Scientist: The target is a homolog of the protein translation factor SUI1. Where does our nanobody sit on it?

Colleague: Across helices and loops that mix hydrophobic side chains with lysines and aspartates. All the structures and outcomes we discuss are computed predictions, with no experiment behind them.

Scientist: The target sequence is: MPEVCPICGLPKELCICKTIAKEEAKIRVYLEKRTYGKMVTIVDGIEEKANPKDLAKKLKTKLACGGTYKNGRIELRGDHKRKLKKLLIDAGFPEEKIEVE

The starting nanobody is: DVQLVESGGGLVQAGGSLRLSCAASGFLFDFFFMYWGRQAPGKGREWVSGIDTNSDTTYYADSVKGRFTISRDNAKNTLYLQMNNLKPEDTALYYCARVSSYYIGPAYWGQGTQVTVSS

Here is the predicted structure of the unmutated complex.
Amino acid sequence: MPEVCPICGLPKELCICKTIAKEEAKIRVYLEKRTYGKMVTIVDGIEEKANPKDLAKKLKTKLACGGTYKNGRIELRGDHKRKLKKLLIDAGFPEEKIEVE
Amino acid sequence: DVQLVESGGGLVQAGGSLRLSCAASGFLFDFFFMYWGRQAPGKGREWVSGIDTNSDTTYYADSVKGRFTISRDNAKNTLYLQMNNLKPEDTALYYCARVSSYYIGPAYWGQGTQVTVSS
Repeated sequence: MPEVCPICGLPKELCICKTIAKEEAKIRVYLEKRTYGKMVTIVDGIEEKANPKDLAKKLKTKLACGGTYKNGRIELRGDHKRKLKKLLIDAGFPEEKIEVE
Repeated sequence: DVQLVESGGGLVQAGGSLRLSCAASGFLFDFFFMYWGRQAPGKGREWVSGIDTNSDTTYYADSVKGRFTISRDNAKNTLYLQMNNLKPEDTALYYCARVSSYYIGPAYWGQGTQVTVSS
């Protein structure tokens, strides 16, 4: 019997719903200043089980910037605050879960 | 608006081939796992084939392995299903669907395209 997840429709073997907590965490987008006045845009609140390292890689490509994932946060060099909310919405995050600070 | 529009269905004789297309808009197509499902009359929805964001991994239900090929063109925001050696039991409404790789949410799916395989 082929079993599929009632939430996402994938076969149970491929489904990621069980690996991501049921909790509805907010996604926070904000700026940090670094040395020499350089700005870094932070995306915080994505659970490790939701593969934030891969998301960081794709965001770096879309924004044509450097960046990394460390300490539980996506770091994107430069000031991308304006663009990030729309990118996250277009990547499937609900608008009401995104806080730009 | 998120839209998934399937096309390429039709009537075909057993042993024949069809190529389905799914045109996507309103979202970052290359951020989503994509799949094809189908629903035959009087039956529940059946998962058919899936493909990851970069076409590195493809997945097939046992009933279609060796006959169907999934592919995607991220530059054209389009998902494809090549169906060869079609059988009457492949008769169904075929729909494409997207699943977020990064957020738990319901799948979004299109209206479907009808495939009818006659003997």

Numbering runs sequentially along each chain, without an antibody scheme. What happens if the binder's CDR1 loop takes aspartate 30 to lysine and phenylalanine 33 to leucine?

Colleague: Asp30 forms a salt bridge with target Lys62, and Phe33 rests on target Leu10. The mutant scores far below the template, meaning the best design so far. Its placement is too uncertain to read contacts, but repulsion from Lys62 may contribute.

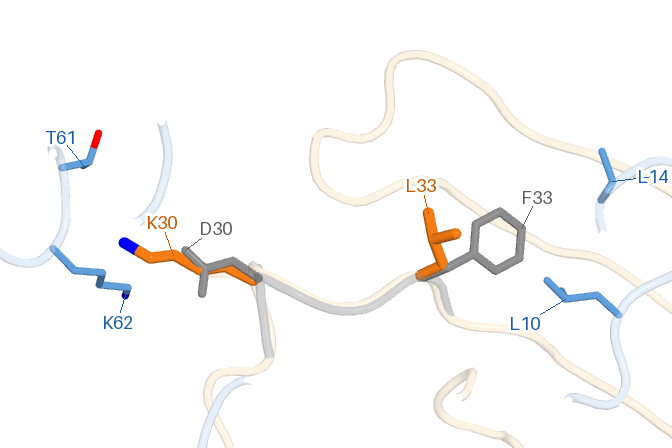
Aspartate 30 to lysine and phenylalanine 33 to leucine, overlaid on the earlier pose near Leu10 and Lys62, with old side chains gray, new ones orange and target residues blue. These views use one predicted model apiece and draw its polar contacts as dashes; the discussion ignores those that don't recur across predictions.

Scientist: And tyrosine 102 to glutamate, in CDR3?

Colleague: Tyr102 hydrogen-bonds to target Asp54 and lies against Leu55, Lys58 and Phe93. The modelled interaction gets much weaker. No reliable pose emerges; glutamate probably suits neither the hydrophobic neighbors nor the acidic Asp54.

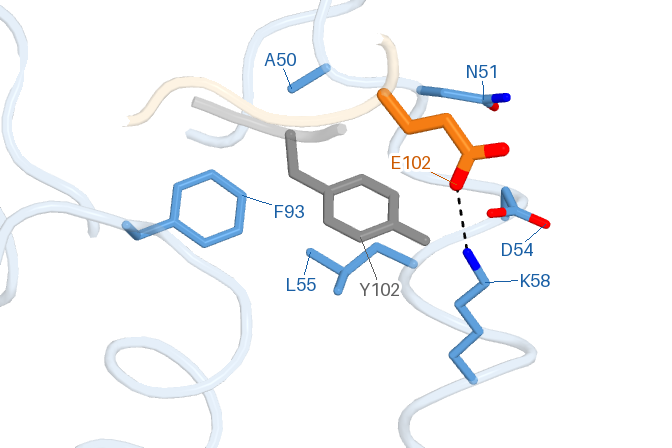
Tyrosine 102 to glutamate, beside target Asp54, Leu55, Lys58 and Phe93.

Scientist: What about phenylalanine 27 to leucine with proline 106 to alanine?

Colleague: Phe27 in CDR1 grazes target Asp90, and Pro106 in CDR3 grazes target Ile7. The pair is predicted to diminish binding. Leu27 still brushes Asp90, Ala106 has no lasting contact, and binder Leu28 reaches target Lys62. These small changes don't explain the loss.

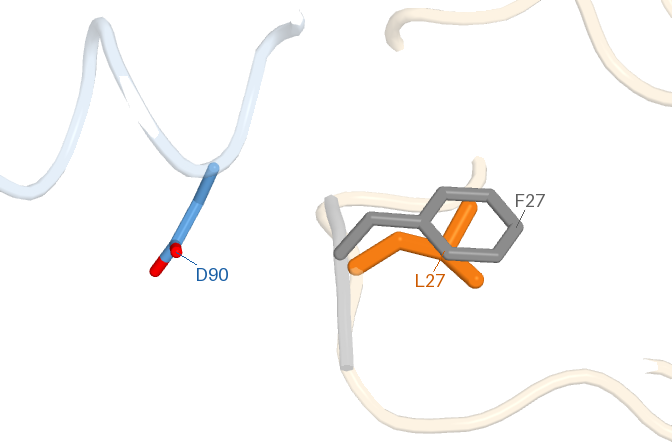
Phenylalanine 27 to leucine, near target Asp90.

Scientist: Proline 106 to threonine, alone?

Colleague: Proline has just that light touch on target Ile7, and the mutant scores about level with the template, which stays. Threonine keeps the same touch.

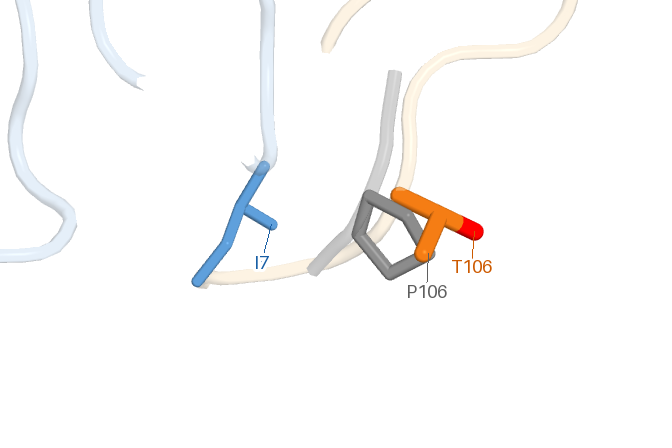
Proline 106 to threonine, near target Ile7.

Scientist: How does isoleucine 104 to asparagine fare?

Colleague: Ile104, in CDR3, leans on target Cys17 and Ile20. Predicted binding is essentially unchanged. Asparagine keeps both contacts and binder Phe33 gains target Leu14, so a large hydrophobic side chain seems optional at 104.

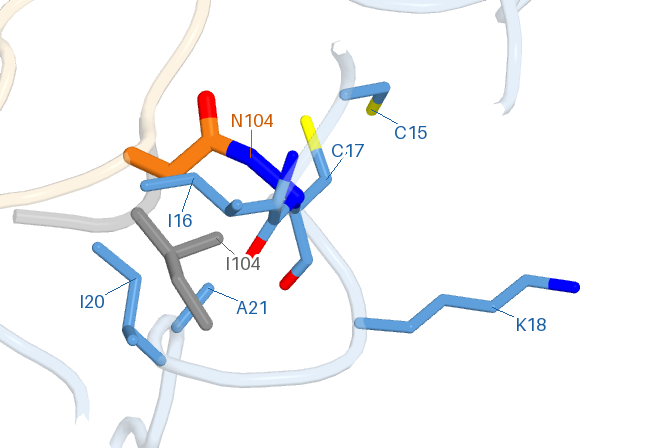
Isoleucine 104 to asparagine, by target Cys17 and Ile20.

Scientist: And threonine 53 to aspartate, in CDR2?

Colleague: Thr53 touches and hydrogen-bonds to target Lys58. The modelled interaction gets stronger, and this becomes the template. Asp53 forms a salt bridge with Lys58, which also gains hydrogen bonds to binder Tyr102 and the Asp30 backbone while losing one to Asn54. That attraction apparently outweighs the like charge of target Asp54 nearby.

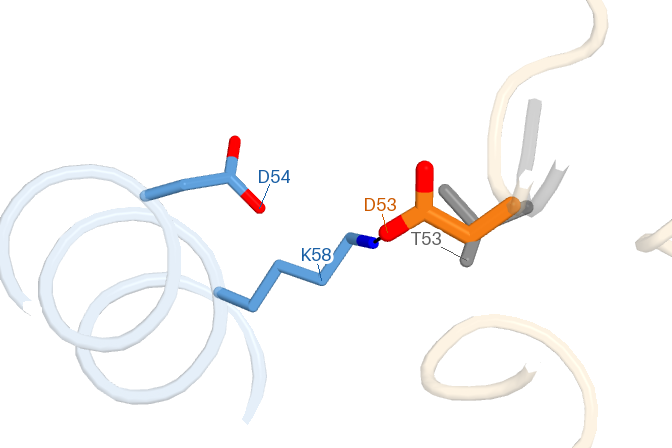
Threonine 53 to aspartate, with target Asp54 and Lys58.

Scientist: Suppose we take aspartate 53 to arginine and tyrosine 102 to phenylalanine.

Colleague: Both old residues engage target Lys58, and Tyr102 also bonds to Asp54. This is predicted to diminish binding sharply. Arg53 pairs with Asp54 but sits near the positive Lys58, while Phe102 keeps the ring contacts without either hydrogen bond. Either substitution could be responsible.

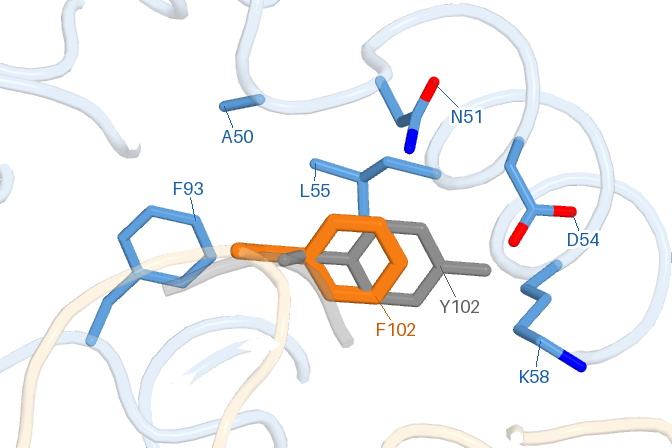
Tyrosine 102 to phenylalanine, among target Asp54, Leu55, Lys58 and Phe93.

Scientist: Aspartate 30 to glutamate, with tyrosine 59 to phenylalanine?

Colleague: Asp30 pairs with target Lys62 and bonds through its backbone to Lys58; Tyr59, in CDR2, contacts target Leu14. The mutant scores below the template. The salt bridge and Leu14 contact survive, but the backbone bond goes and binder Phe33 leaves target Leu10, which may account for it.

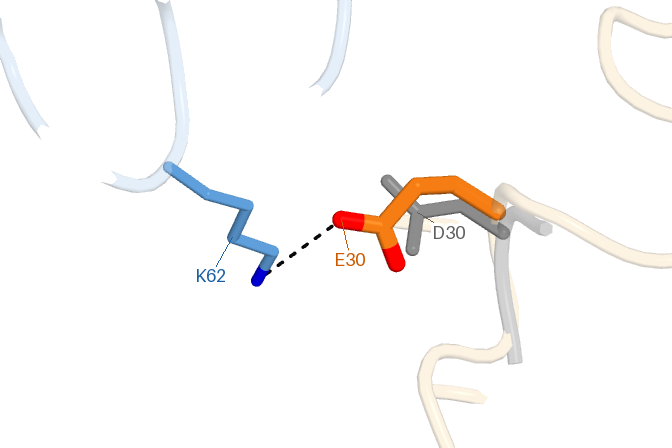
Aspartate 30 to glutamate, beside target Lys62.

Scientist: What about aspartate 30 to asparagine?

Colleague: That removes the charge facing target Lys62. The modelled interaction holds roughly steady, and the template stays. Asn30 keeps the backbone bond to target Lys58, so the salt bridge looks dispensable.

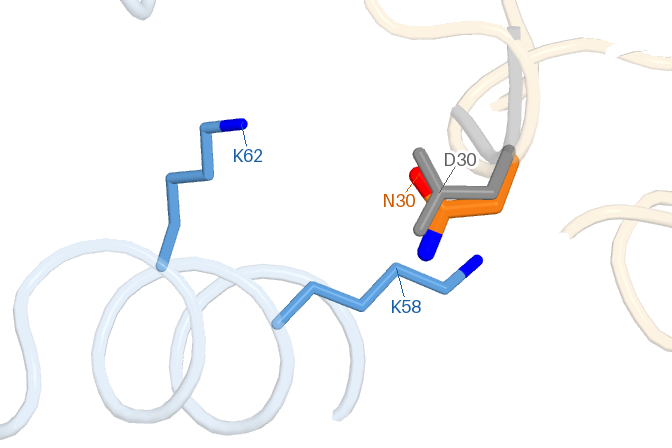
Aspartate 30 to asparagine, with target Lys58 and Lys62.

Scientist: And tyrosine 35 to phenylalanine plus alanine 107 to proline?

Colleague: Tyr35, in CDR1, lies on target Gly9 and Leu10, while Ala107, in CDR3, skims Ile7 and Cys8. This mutant scores above the template and replaces it. Phe35 meets target Leu10, Pro11 and Leu14, and Pro107 makes no consistent contact. The nonpolar patch may prefer a ring without a hydroxyl, or proline may stiffen the loop.

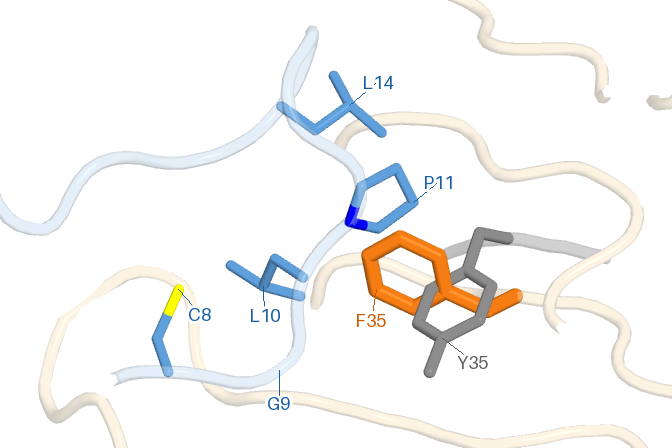
Tyrosine 35 to phenylalanine, near target Gly9, Leu10, Pro11 and Leu14.

Scientist: What does phenylalanine 31 to glutamate do?

Colleague: Phe31, in CDR1, nestles among target Leu55, Lys58, Leu59, Lys62 and Ala91. The modelled interaction gets far weaker. Glu31 forms salt bridges with both lysines, but the pose shifts and binder Leu28 loses contacts, including its backbone bond to target Asp90. Charge pairing seemingly cannot replace the ring's hydrophobic fit.

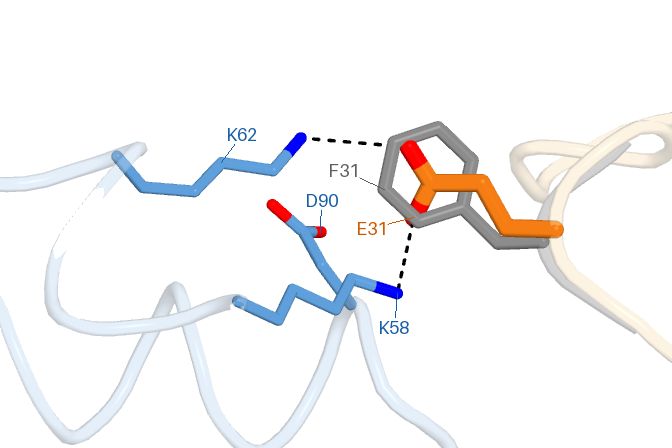
Phenylalanine 31 to glutamate, with the old binder overlaid on the new pose, near target Lys58, Lys62 and Asp90.

Scientist: Tyrosine 102 to valine and tyrosine 103 to valine?

Colleague: Tyr102 bonds to target Asp54 and Lys58, and Tyr103 covers target Phe93 and Pro94. The mutant scores far below the template. Both valines touch Phe93, with Val102 on Ala91 and Val103 on Gly92, but they are probably too short to span the site and cannot replace those hydrogen bonds.

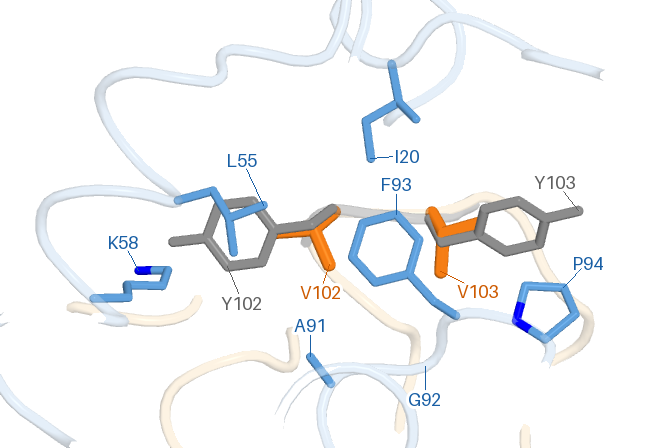
Tyrosines 102 and 103 to valine, near target Lys58, Ala91, Phe93 and Pro94.

Scientist: How about phenylalanine 35 to methionine with aspartate 53 to serine?

Colleague: Phe35 sits on the target's Leu10 patch, and Asp53 pairs with its Lys58. Together the substitutions are predicted to diminish binding. Met35 touches only target Gly9, and Ser53 trades the salt bridge for a hydrogen bond. Both could contribute.

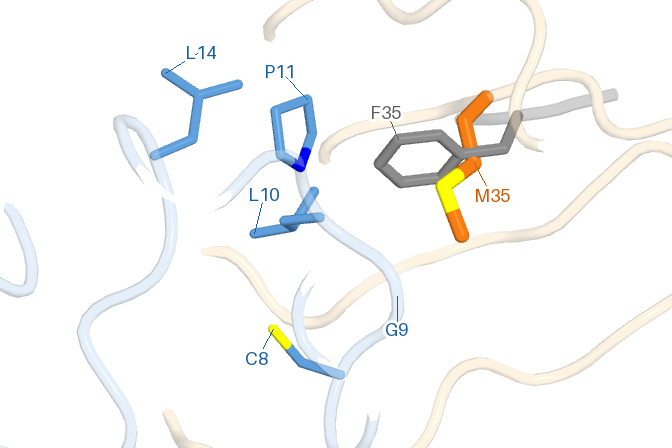
Phenylalanine 35 to methionine, by target Gly9, Leu10, Pro11 and Leu14.

Scientist: And leucine 28 to histidine, in CDR1?

Colleague: Leu28 contacts target Lys62, Leu87 and Ala91, and bonds backbone to backbone with Asp90. The modelled interaction gets weaker. His28 hydrogen-bonds to Asp90 but loses Ala91, and binder Phe31 leaves target Leu55. The polar ring likely fits this hydrophobic cluster less well.

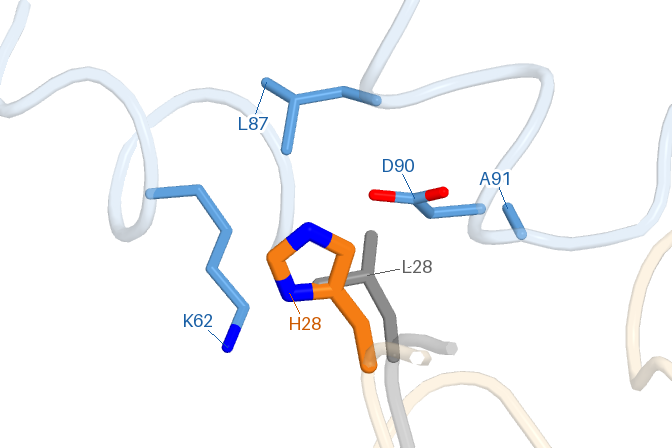
Leucine 28 to histidine, among target Lys62, Leu87, Asp90 and Ala91.

Scientist: Serine 100 to glutamine with tyrosine 103 to asparagine?

Colleague: In CDR3, Ser100 bonds to the backbone of target Ala91, while Tyr103 lies over Phe93 and Pro94. This scores below the template. Both new residues bond to the backbone of target Gly92, which perhaps fails to repay the lost ring contact with Pro94.

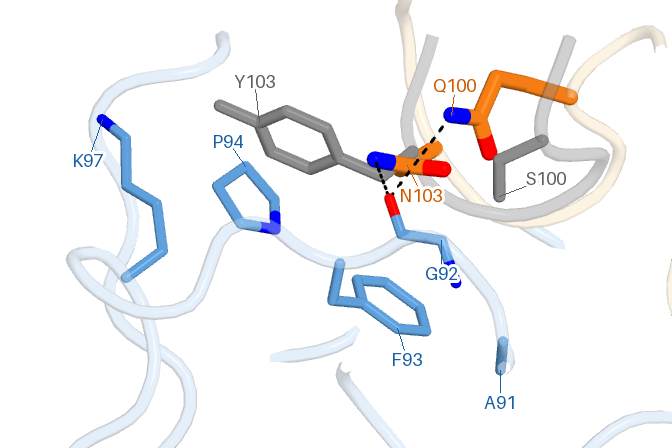
Serine 100 to glutamine and tyrosine 103 to asparagine, along target Ala91 through Pro94.

Scientist: What of phenylalanine 33 to tyrosine and isoleucine 104 to proline?

Colleague: In this template both touch target Ile16, and Ile104 also meets Ile20. The pair is predicted to boost binding and is carried forward. Tyr33 lies on target Leu10 and Pro11, while Pro104 adds Leu10 to Ile16 and Ile20. Better coverage of Leu10 or a stiffer CDR3 may help, though neither substitution is isolated.

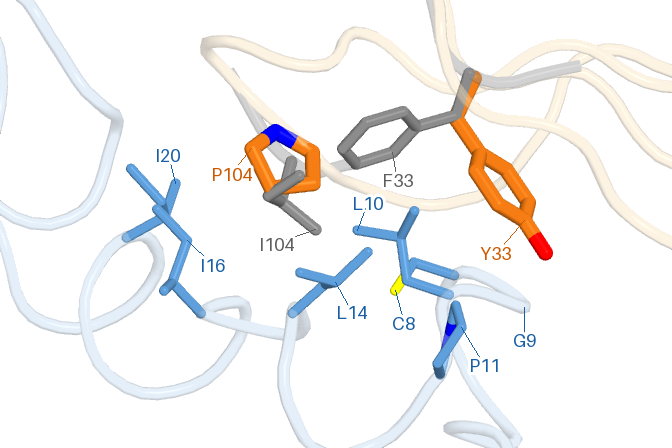
Phenylalanine 33 to tyrosine and isoleucine 104 to proline, near target Leu10, Pro11, Ile16 and Ile20.

Scientist: Tyrosine 103 to leucine, plus proline 106 to phenylalanine?

Colleague: Tyr103 now spans target Ile20, Phe93 and Pro94, and Pro106 rests on target Ile7. The modelled interaction becomes much weaker. Leu103 loses Ile20, and Phe106 merely brushes target Cys8 and Gly9. Lost packing and an altered loop shape are both plausible causes.

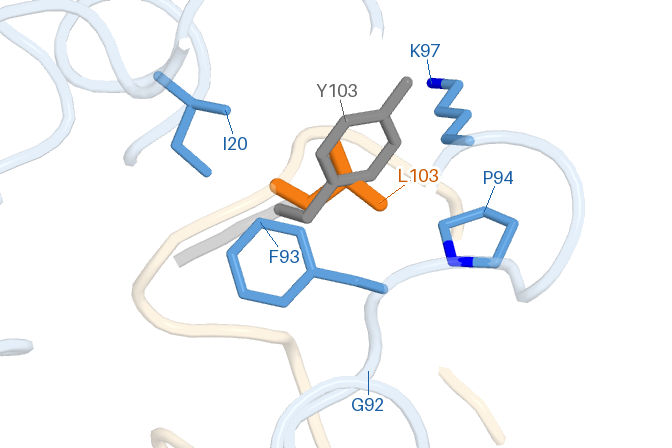
Tyrosine 103 to leucine, beside target Ile20, Phe93 and Pro94.

Scientist: And glycine 105 to isoleucine?

Colleague: Gly105, in CDR3, lightly touches target Ile7, Cys8 and Cys17. The substitution is predicted to diminish binding. Ile105 contacts target Gly92 and Pro94 instead, while binder Ser100 loses its hydrogen bond and Tyr102 some packing. The added bulk probably distorts the loop.

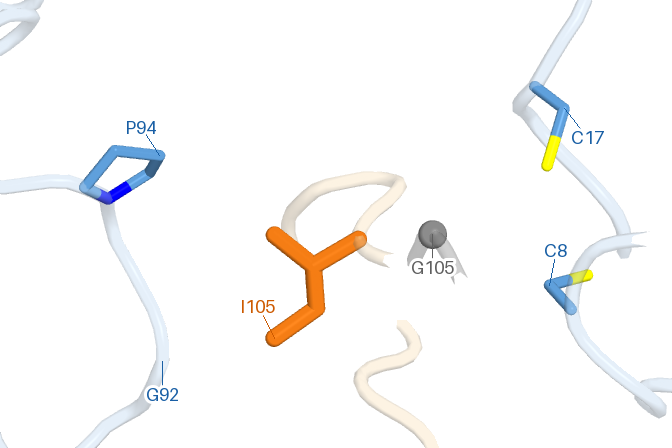
Glycine 105 to isoleucine, with target Cys8, Cys17, Gly92 and Pro94.

Scientist: Which design ranks highest overall?

Colleague: The one with Tyr33, Phe35, Asp53, Pro104 and Pro107. It scores far above the start, with a confidently predicted interface. Its sequence is: DVQLVESGGGLVQAGGSLRLSCAASGFLFDFFYMFWGRQAPGKGREWVSGIDDNSDTTYYADSVKGRFTISRDNAKNTLYLQMNNLKPEDTALYYCARVSSYYPGPPYWGQGTQVTVSS

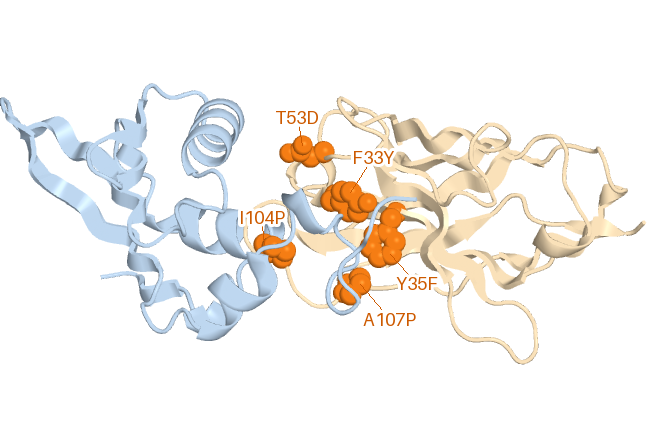
The final complex, with the target pale blue, the binder pale orange and side chains that differ from the start as orange spheres.

Scientist: So what does this target want from a binder?

Colleague: The predictions favor hydrophobic Leu28 and Phe31 around target Ala91, and aspartate at 53 facing target Lys58. They favor tyrosine at 102, combining ring contacts with hydrogen bonds to target Asp54 and Lys58. From paired substitutions only, they also lean toward Tyr103 over target Phe93 and Pro94, aromatic residues at 33 and 35 by the target's Leu10 loop, and prolines at 104 and 107. Position 30 tolerates neutral asparagine. They argue against glutamate at 31 or 102, histidine at 28, bulk at 105 and, less certainly, positive charge at 30 or 53.